# Editing a minibinder against a YgiT family zinc finger protein

The target is a YgiT family zinc finger protein.

Target sequence: MKEQQIHWCDKCNKEVQFEEDKHFIERDETLTFKGETVTVIGAKIPVCHVCNNEITDEKLDTKIMQSAIKLWEEKTGKRFK

Starting binder: QKVFDIYEILVLLFREFREVLRESNSPGHFSFEEAEELFKRLAELLNLDPDTLDKAVDMVEDYLRENNRPHISLKEFIKFYLNTILDNFVD

Every structure and binding outcome here is computed, and none is measured.

## 1. P27K/L86I

Binder P27 and L86 both sit in loops. The starting design cannot be placed reliably on the target, so their contacts are unknown. Scoring P27K/L86I suggests essentially unchanged predicted binding.

K27 rests against target W8, while I86 meets target F80 and hydrogen-bonds through its backbone to target K34. These contacts bring no clear advantage, and the starting design remains the running best.

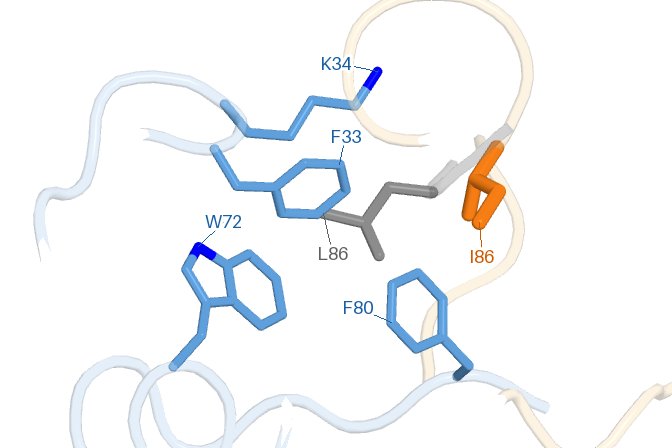
L86I near target F33, K34, W72 and F80, with the old side chain gray, the new one orange and target residues blue. Each close-up shows one of several predicted models, with close polar atoms joined by dashes; the text follows the consensus of the predictions, so the two can differ.

## 2. P27K/K79V/D91N

P27K returns with edits to K79 in binder helix 4 and D91 at the C-terminus, again with no known starting contacts. When these are introduced into the running best, predicted binding improves.

V79 grazes target L31, T32, F33 and M65, N91 brushes target G77 and K78, and K27 has no stable partner. Removing a charge beside a largely hydrophobic patch may help, though no edit is isolated. All three carry forward.

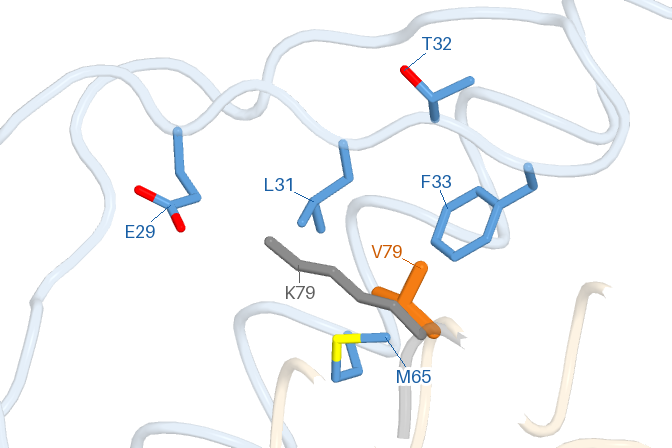
K79V with target E29, L31, T32, F33 and M65.

## 3. Y7N/F89E

Y7 in binder helix 1 lies against target Q66, and F89 in the binder's strand skims target K78, R79 and K81. Modelled binding after Y7N/F89E is better than that of the running best.

Both new residues touch the same neighbours only lightly, and binder V3 and H29 lose their packing on target K81 and W8, respectively. Glutamate may suit the basic stretch better than phenylalanine, but the contacts do not establish this. Both edits are kept.

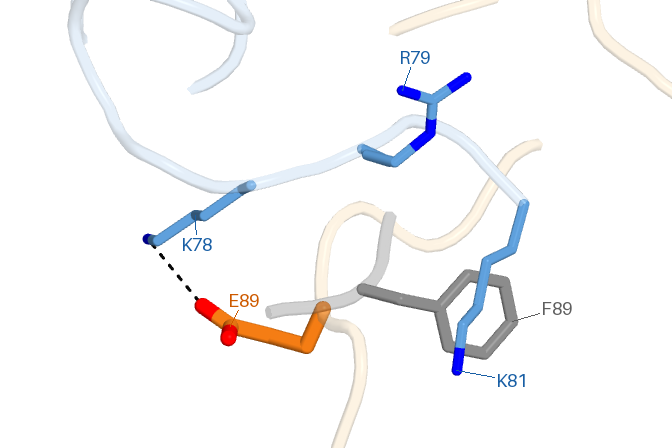
F89E beside target K78, R79 and K81.

## 4. L74K/L82F

In binder helix 4, L74 contacts target T56, and L82 nestles among target F33, I69 and F80. The prediction flags L74K/L82F as probably looser than the running best.

K74 keeps the T56 contact, hydrogen-bonds to the target I55 backbone and forms a salt bridge with target D61. F82 adds target M65. Other packing appears too, but binder K75 loses its salt bridges to target E54 and D61. The lysines may compete, or the larger ring may shift the helix. Neither edit is kept.

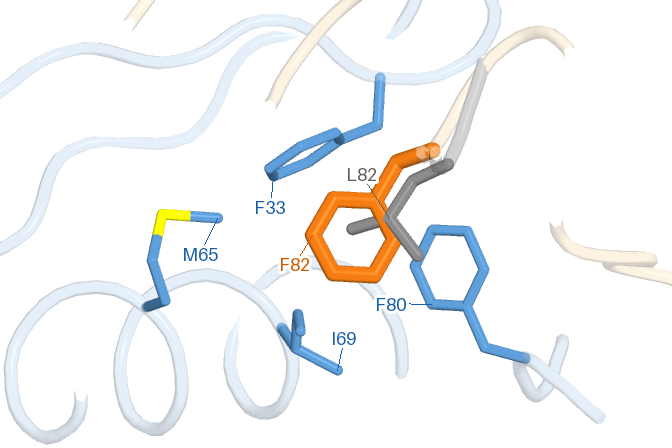
L82F among target F33, M65, I69 and F80.

## 5. H29R/I78W

Binder loop residue H29 touches and hydrogen-bonds to target D10, while I78 in helix 4 leans on target M65. Scoring H29R/I78W suggests poorer predicted binding.

R29 makes a salt bridge with D10, and W78 still meets M65. Tryptophan may be too bulky here, although the contacts show no clear cause. The running best stands.

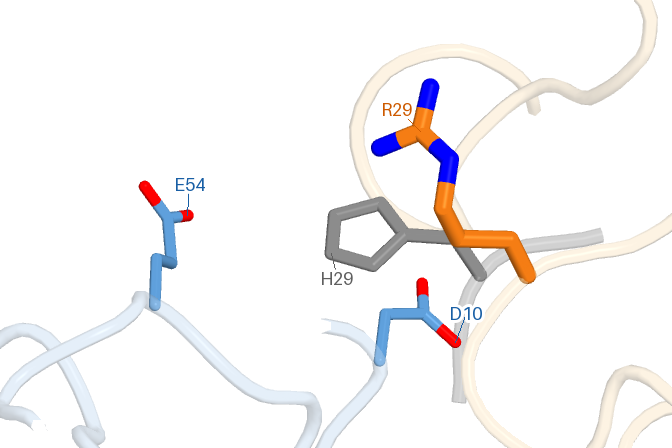
H29R near target D10 and E54.

## 6. K27A/L82G/E89N

Binder K27 packs against and hydrogen-bonds to target W8, L82 covers target F33, I69 and F80, and E89 skims the target's basic tail. With K27A/L82G/E89N introduced, computed binding weakens.

A27 preserves both W8 interactions, but G82 only grazes target K34 and F80, N89 has no lasting contact, and binder F17 leaves target T56. Glycine removes hydrophobic packing and tends to destabilize helices, making it a plausible but unisolated cause. The variant is dropped.

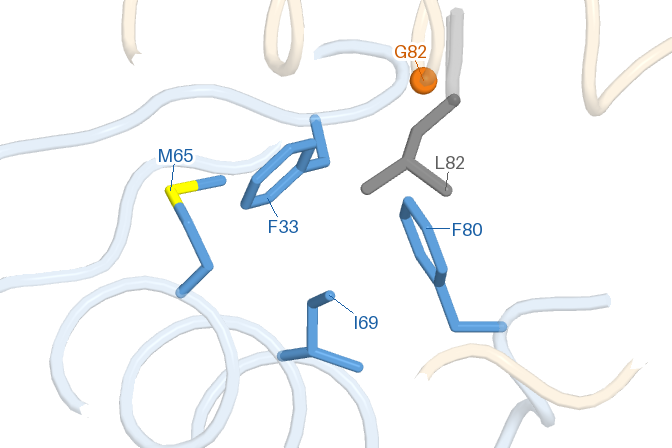
L82G with target F33, M65, I69 and F80.

## 7. F14N/E89Y

F14 in binder helix 1 lies across target E58, D61 and T62, and E89 lightly touches target K78, R79 and K81. Predicted binding after F14N/E89Y is on par with that of the running best.

N14 retains E58 and hydrogen-bonds to T62. Y89 packs against R79 and K81 and pairs with the R79 backbone. Binder K75, however, loses its salt bridge to target D61, so gains and losses may cancel. Neither edit is adopted.

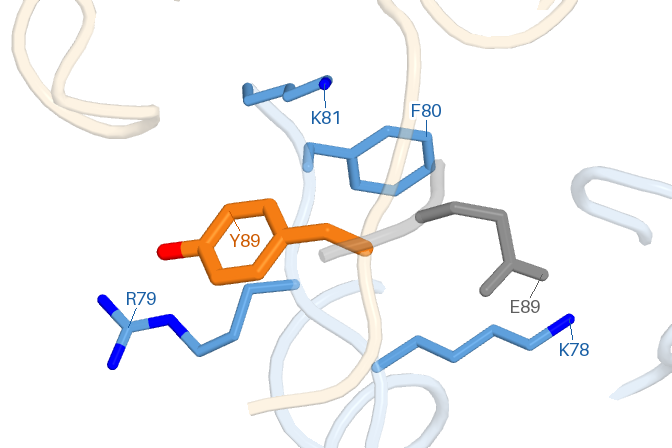
E89Y alongside target K78, R79, F80 and K81.

## 8. N91D

The binder's last residue, N91, has no consistent target contact, and this edit restores the starting aspartate. N91D is flagged in the prediction as probably indistinguishable from the running best.

D91 also finds no partner, which likely explains why the charge matters little. N91 stays.

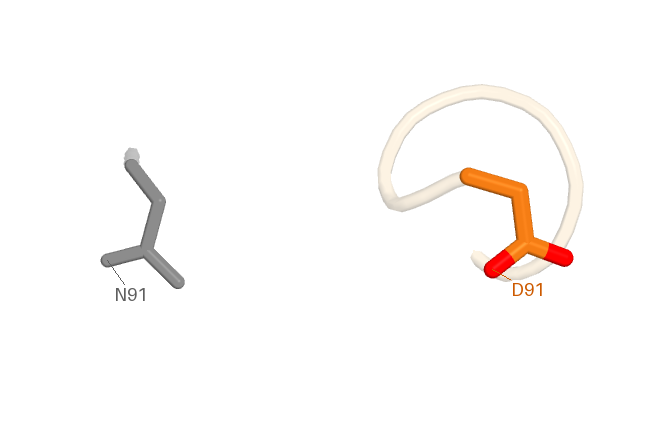
N91D, with the old binder laid onto the new pose and no target residue close enough to draw.

## 9. I78L/V79L

Neighbours in binder helix 4, I78 and V79 contact target M65 and F33, respectively. Scoring I78L/V79L points to poorer modelled binding.

Both contacts persist, and L79 also reaches target L31. Yet binder K75 loses its bridge to target D61 and approaches the like-charged target R27, while binder N83 loses a backbone hydrogen bond to target K34. Even conservative changes in shape may move the helix enough to disturb polar pairs. Both edits are discarded.

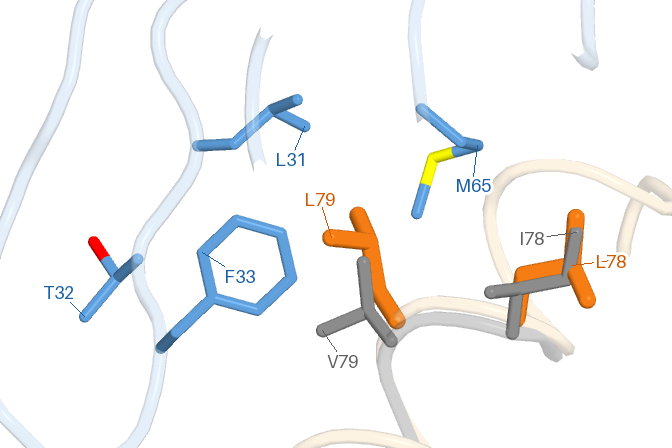
I78L/V79L against target L31, T32, F33 and M65.

## 10. F14I/F80I

Binder F14 contacts target E58, D61 and T62, whereas binder F80, in helix 4, makes no regular contact with the target. When F14I/F80I is introduced, binding is predicted to improve.

I14 touches only E58, and I80 stays out of the interface. The contacts do not explain the gain, which might reflect an easier fit or better packing within the binder. Both edits join the running best.

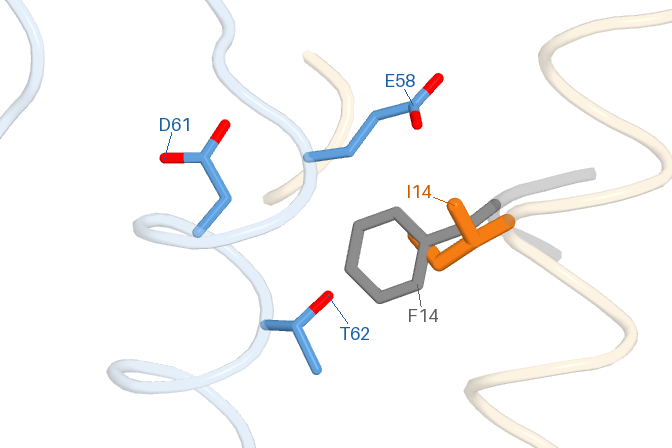
F14I beside target E58, D61 and T62.

## 11. N83D/E89Y

N83 in binder helix 4 hydrogen-bonds with target T32 and K34 and rests on target F33. Binder E89 now pairs with the target R79 backbone and forms a salt bridge with target K81. Computed binding after N83D/E89Y is about level with that of the running best.

D83 keeps only a hydrogen bond to the K34 backbone. Y89 preserves the backbone pairing and trades the salt bridge for added packing on R79, which perhaps offsets the losses. The running best is unchanged.

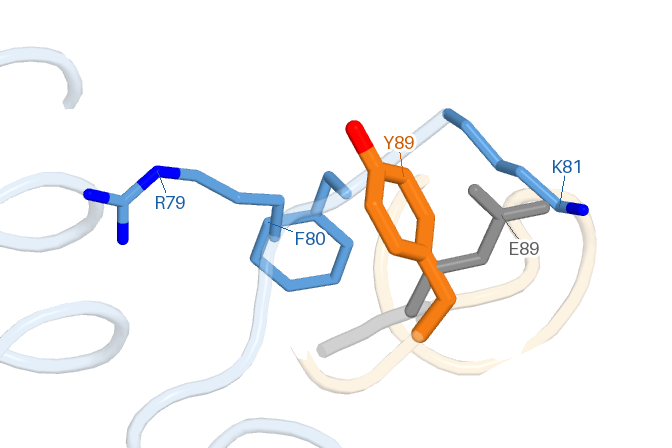
E89Y with target R79, F80 and K81.

## 12. L86I/E89Y

Binder L86 contacts target F80 and hydrogen-bonds through its backbone to target K34, while E89 engages target R79 and K81. The prediction flags L86I/E89Y as probably looser than the running best.

I86 keeps its contacts and adds K81. Y89 again gives up the salt bridge, and binder N83 comes off target F33. A β-branched residue may fit this loop awkwardly, but the two edits cannot be separated. Neither carries forward.

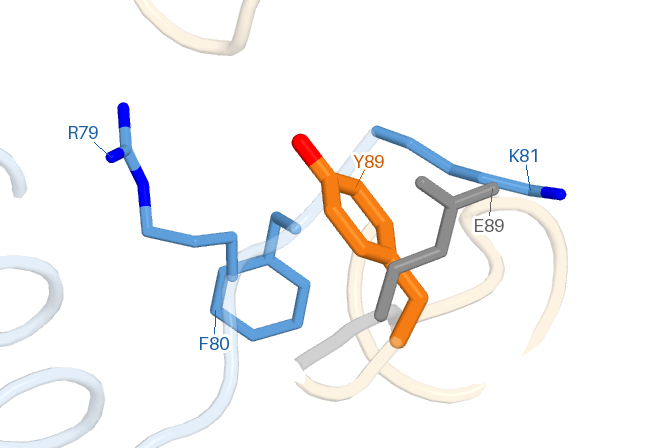
E89Y next to target R79, F80 and K81.

## 13. L10R/L82A/N91K

L10 in binder helix 1 grazes target Q66 and I69, L82 sits against target F33, I69 and F80, and N91 now touches target R79. Scoring L10R/L82A/N91K suggests far poorer predicted binding.

The binder no longer has a reliable placement, so new contacts cannot be read. Alanine may leave the hydrophobic patch underfilled, arginine brings charge to its edge, and lysine could repel R79. The variant is rejected.

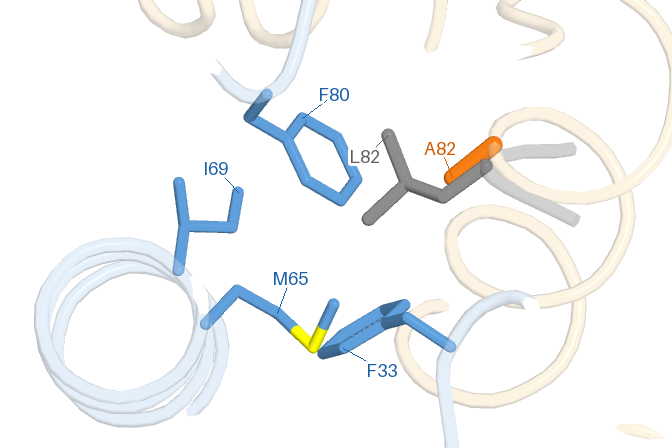
L82A among target F33, M65, I69 and F80.

## 14. I14R

Binder I14 rests on target E58. When I14R is introduced into the running best, modelled binding is left essentially unchanged.

R14 forms a salt bridge with E58 and touches target T62. Binder H71 and L74 gain hydrogen bonds to target D10 and T56, while binder N83 loses its packing on target F33. The cost of desolvating and ordering arginine may offset the gains. I14 stays.

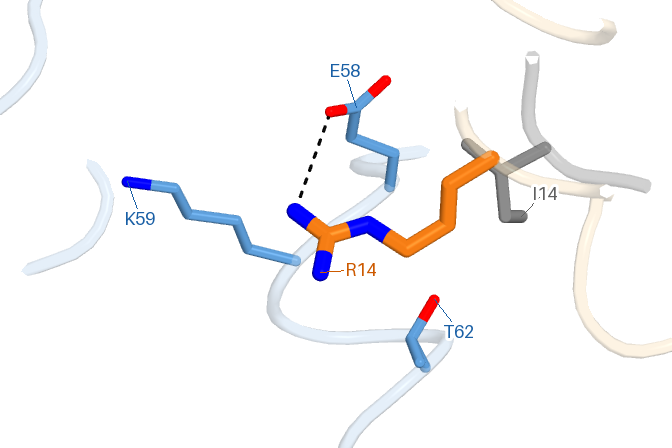
I14R near target E58, K59 and T62.

## 15. F17R

F17 in binder helix 1 lies against target T56. Predicted binding after F17R is better than that of the running best.

R17 exchanges that packing for a salt bridge with target E58. As the only edit, it accounts for the gain, probably because a cation suits this acidic surface better than an aromatic ring. Pairing with E58 from position 14 brings no clear benefit, so placement appears to matter as well as charge. F17R carries forward.

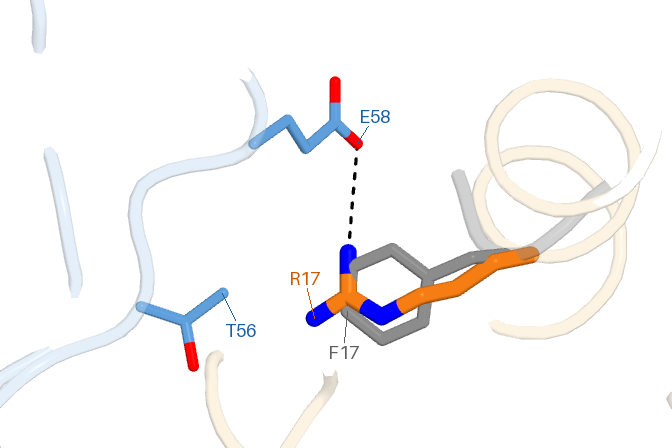
F17R with target T56 and E58.

## 16. H29K

In the running best, binder H29 hydrogen-bonds to target T56. H29K is flagged as probably indistinguishable from that design in computed binding.

K29 instead forms a salt bridge with target D10. Farther away, binder D87 loses its backbone pairing with target K81, and binder N88 leaves target K34 and W72. The new bridge may simply balance what is lost. H29 is retained.

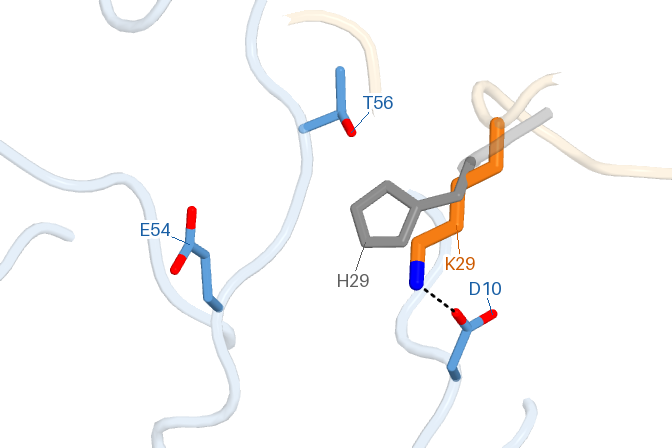
H29K near target D10, E54 and T56.

## 17. H29F/N83Y

Binder H29 hydrogen-bonds to target T56, and N83 bonds with target T32 and K34 while touching target F33. Scoring H29F/N83Y suggests weaker predicted binding.

F29 finds no steady partner, and Y83 merely rests on K34. Binder D87 and N88 lose the same contacts as in the previous variant. Both rings give up hydrogen bonds for little packing, a likely reason for the decline. The pair is dropped.

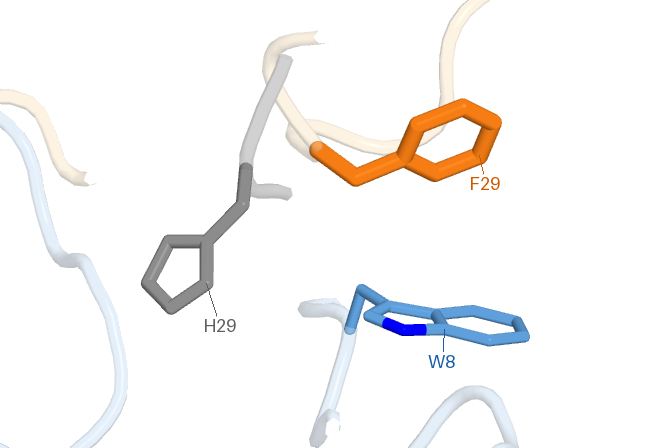
H29F and target W8, with the old binder laid onto the new pose.

## 18. K75E/I78K

K75 in binder helix 4 forms salt bridges with target E54 and D61 and lies along target D61, I64 and M65. Binder I78 also contacts M65. With K75E/I78K introduced, predicted binding is greatly weakened.

No dependable pose remains. E75 would face acidic residues, and K78 would put a charge against methionine, so either or both could be responsible. Neither is kept.

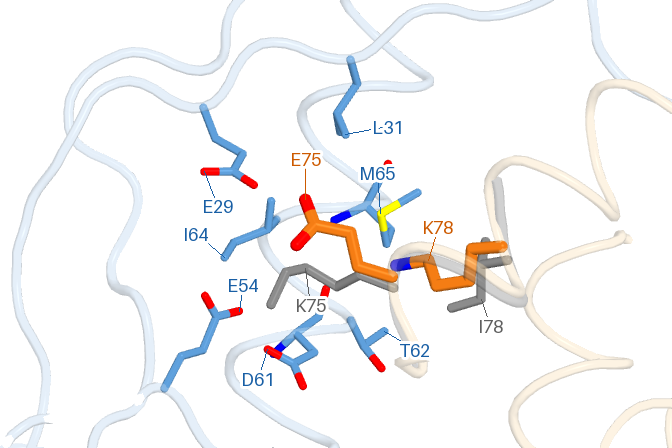
K75E/I78K laid onto the earlier design's pose, with target residues including E54, D61, I64 and M65.

## 19. N83D/L86A

Binder N83 engages target T32, F33 and K34, and L86 now packs against target F80 and K81. Modelled binding after N83D/L86A is better than that of the running best.

D83 keeps only the hydrogen bonds with K34. A86 still touches F80 and gains a backbone hydrogen bond to K34. Binder N88 trades target K34 for K78, binder N91 pairs with the target G77 backbone, and binder R17 adds packing on target E58. The smaller residue at 86 may let the binder's tail settle along the target strand, though neither edit is tested alone. Both are kept.

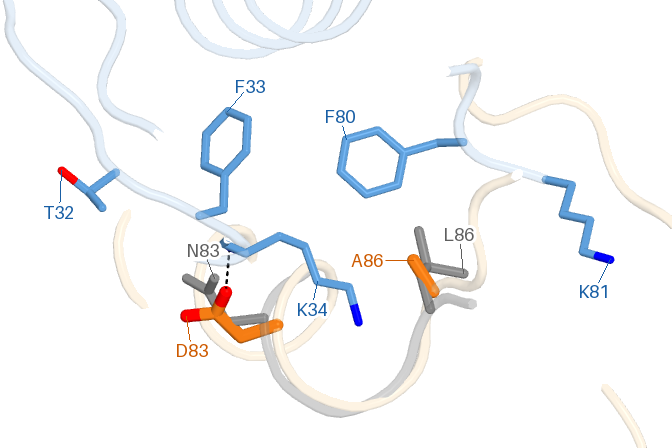
N83D/L86A with target T32, F33, K34, F80 and K81.

## The resulting design

Variant 19 is the overall best, with far better predicted binding than the start and a confidently modelled interface. It carries Y7N/F14I/F17R/P27K/K79V/F80I/N83D/L86A/F89E/D91N.

Final binder: QKVFDINEILVLLIRERREVLRESNSKGHFSFEEAEELFKRLAELLNLDPDTLDKAVDMVEDYLRENNRPHISLKEFIVIYLDTIADNEVN

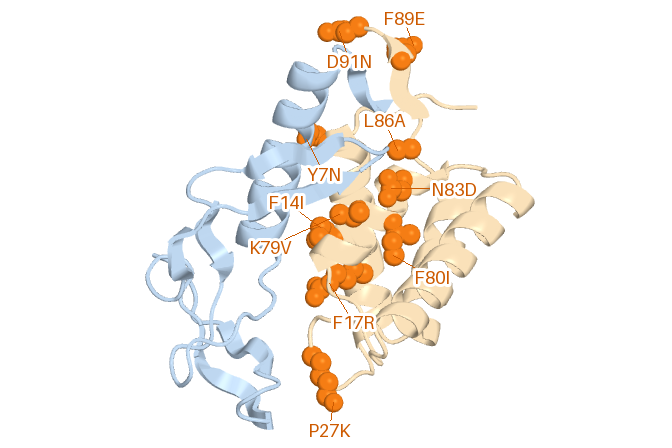
The whole final complex, with the target pale blue, the binder pale orange and side chains that differ from the start as orange spheres.

## What the target wants from a binder

The predictions favor a centre of medium-sized aliphatic side chains on binder helix 4: I78 on target M65, V79 on target F33, and L82 among target F33, I69 and F80. Binder I6 shares this patch. Every variant that alters 78 or 82 fares worse, although each includes other edits.

Beside that centre, they favor well-placed positive charges: binder K75 pairing with target E54 and D61, and binder R17 and R18 with target E58. F17R is the only gain traced to a single edit. New salt bridges from binder positions 14 and 29 make little difference.

At the edges, the favored design uses compact residues and hydrogen bonds. Binder N7 and H29 bond to target Q66 and D10, and binder D83 and A86 to target K34. Binder D87, E89 and N91 pair backbone to backbone with target K81, R79 and G77, while binder N88 packs against target W72, K78 and F80.

On the evidence of combined edits, the predictions disfavor shrinking or enlarging binder L82, reshaping or charging I78, reversing the charge of K75 or disturbing its salt bridges, and replacing the hydrogen-bonding residues at 29 and 83 with larger aromatic rings.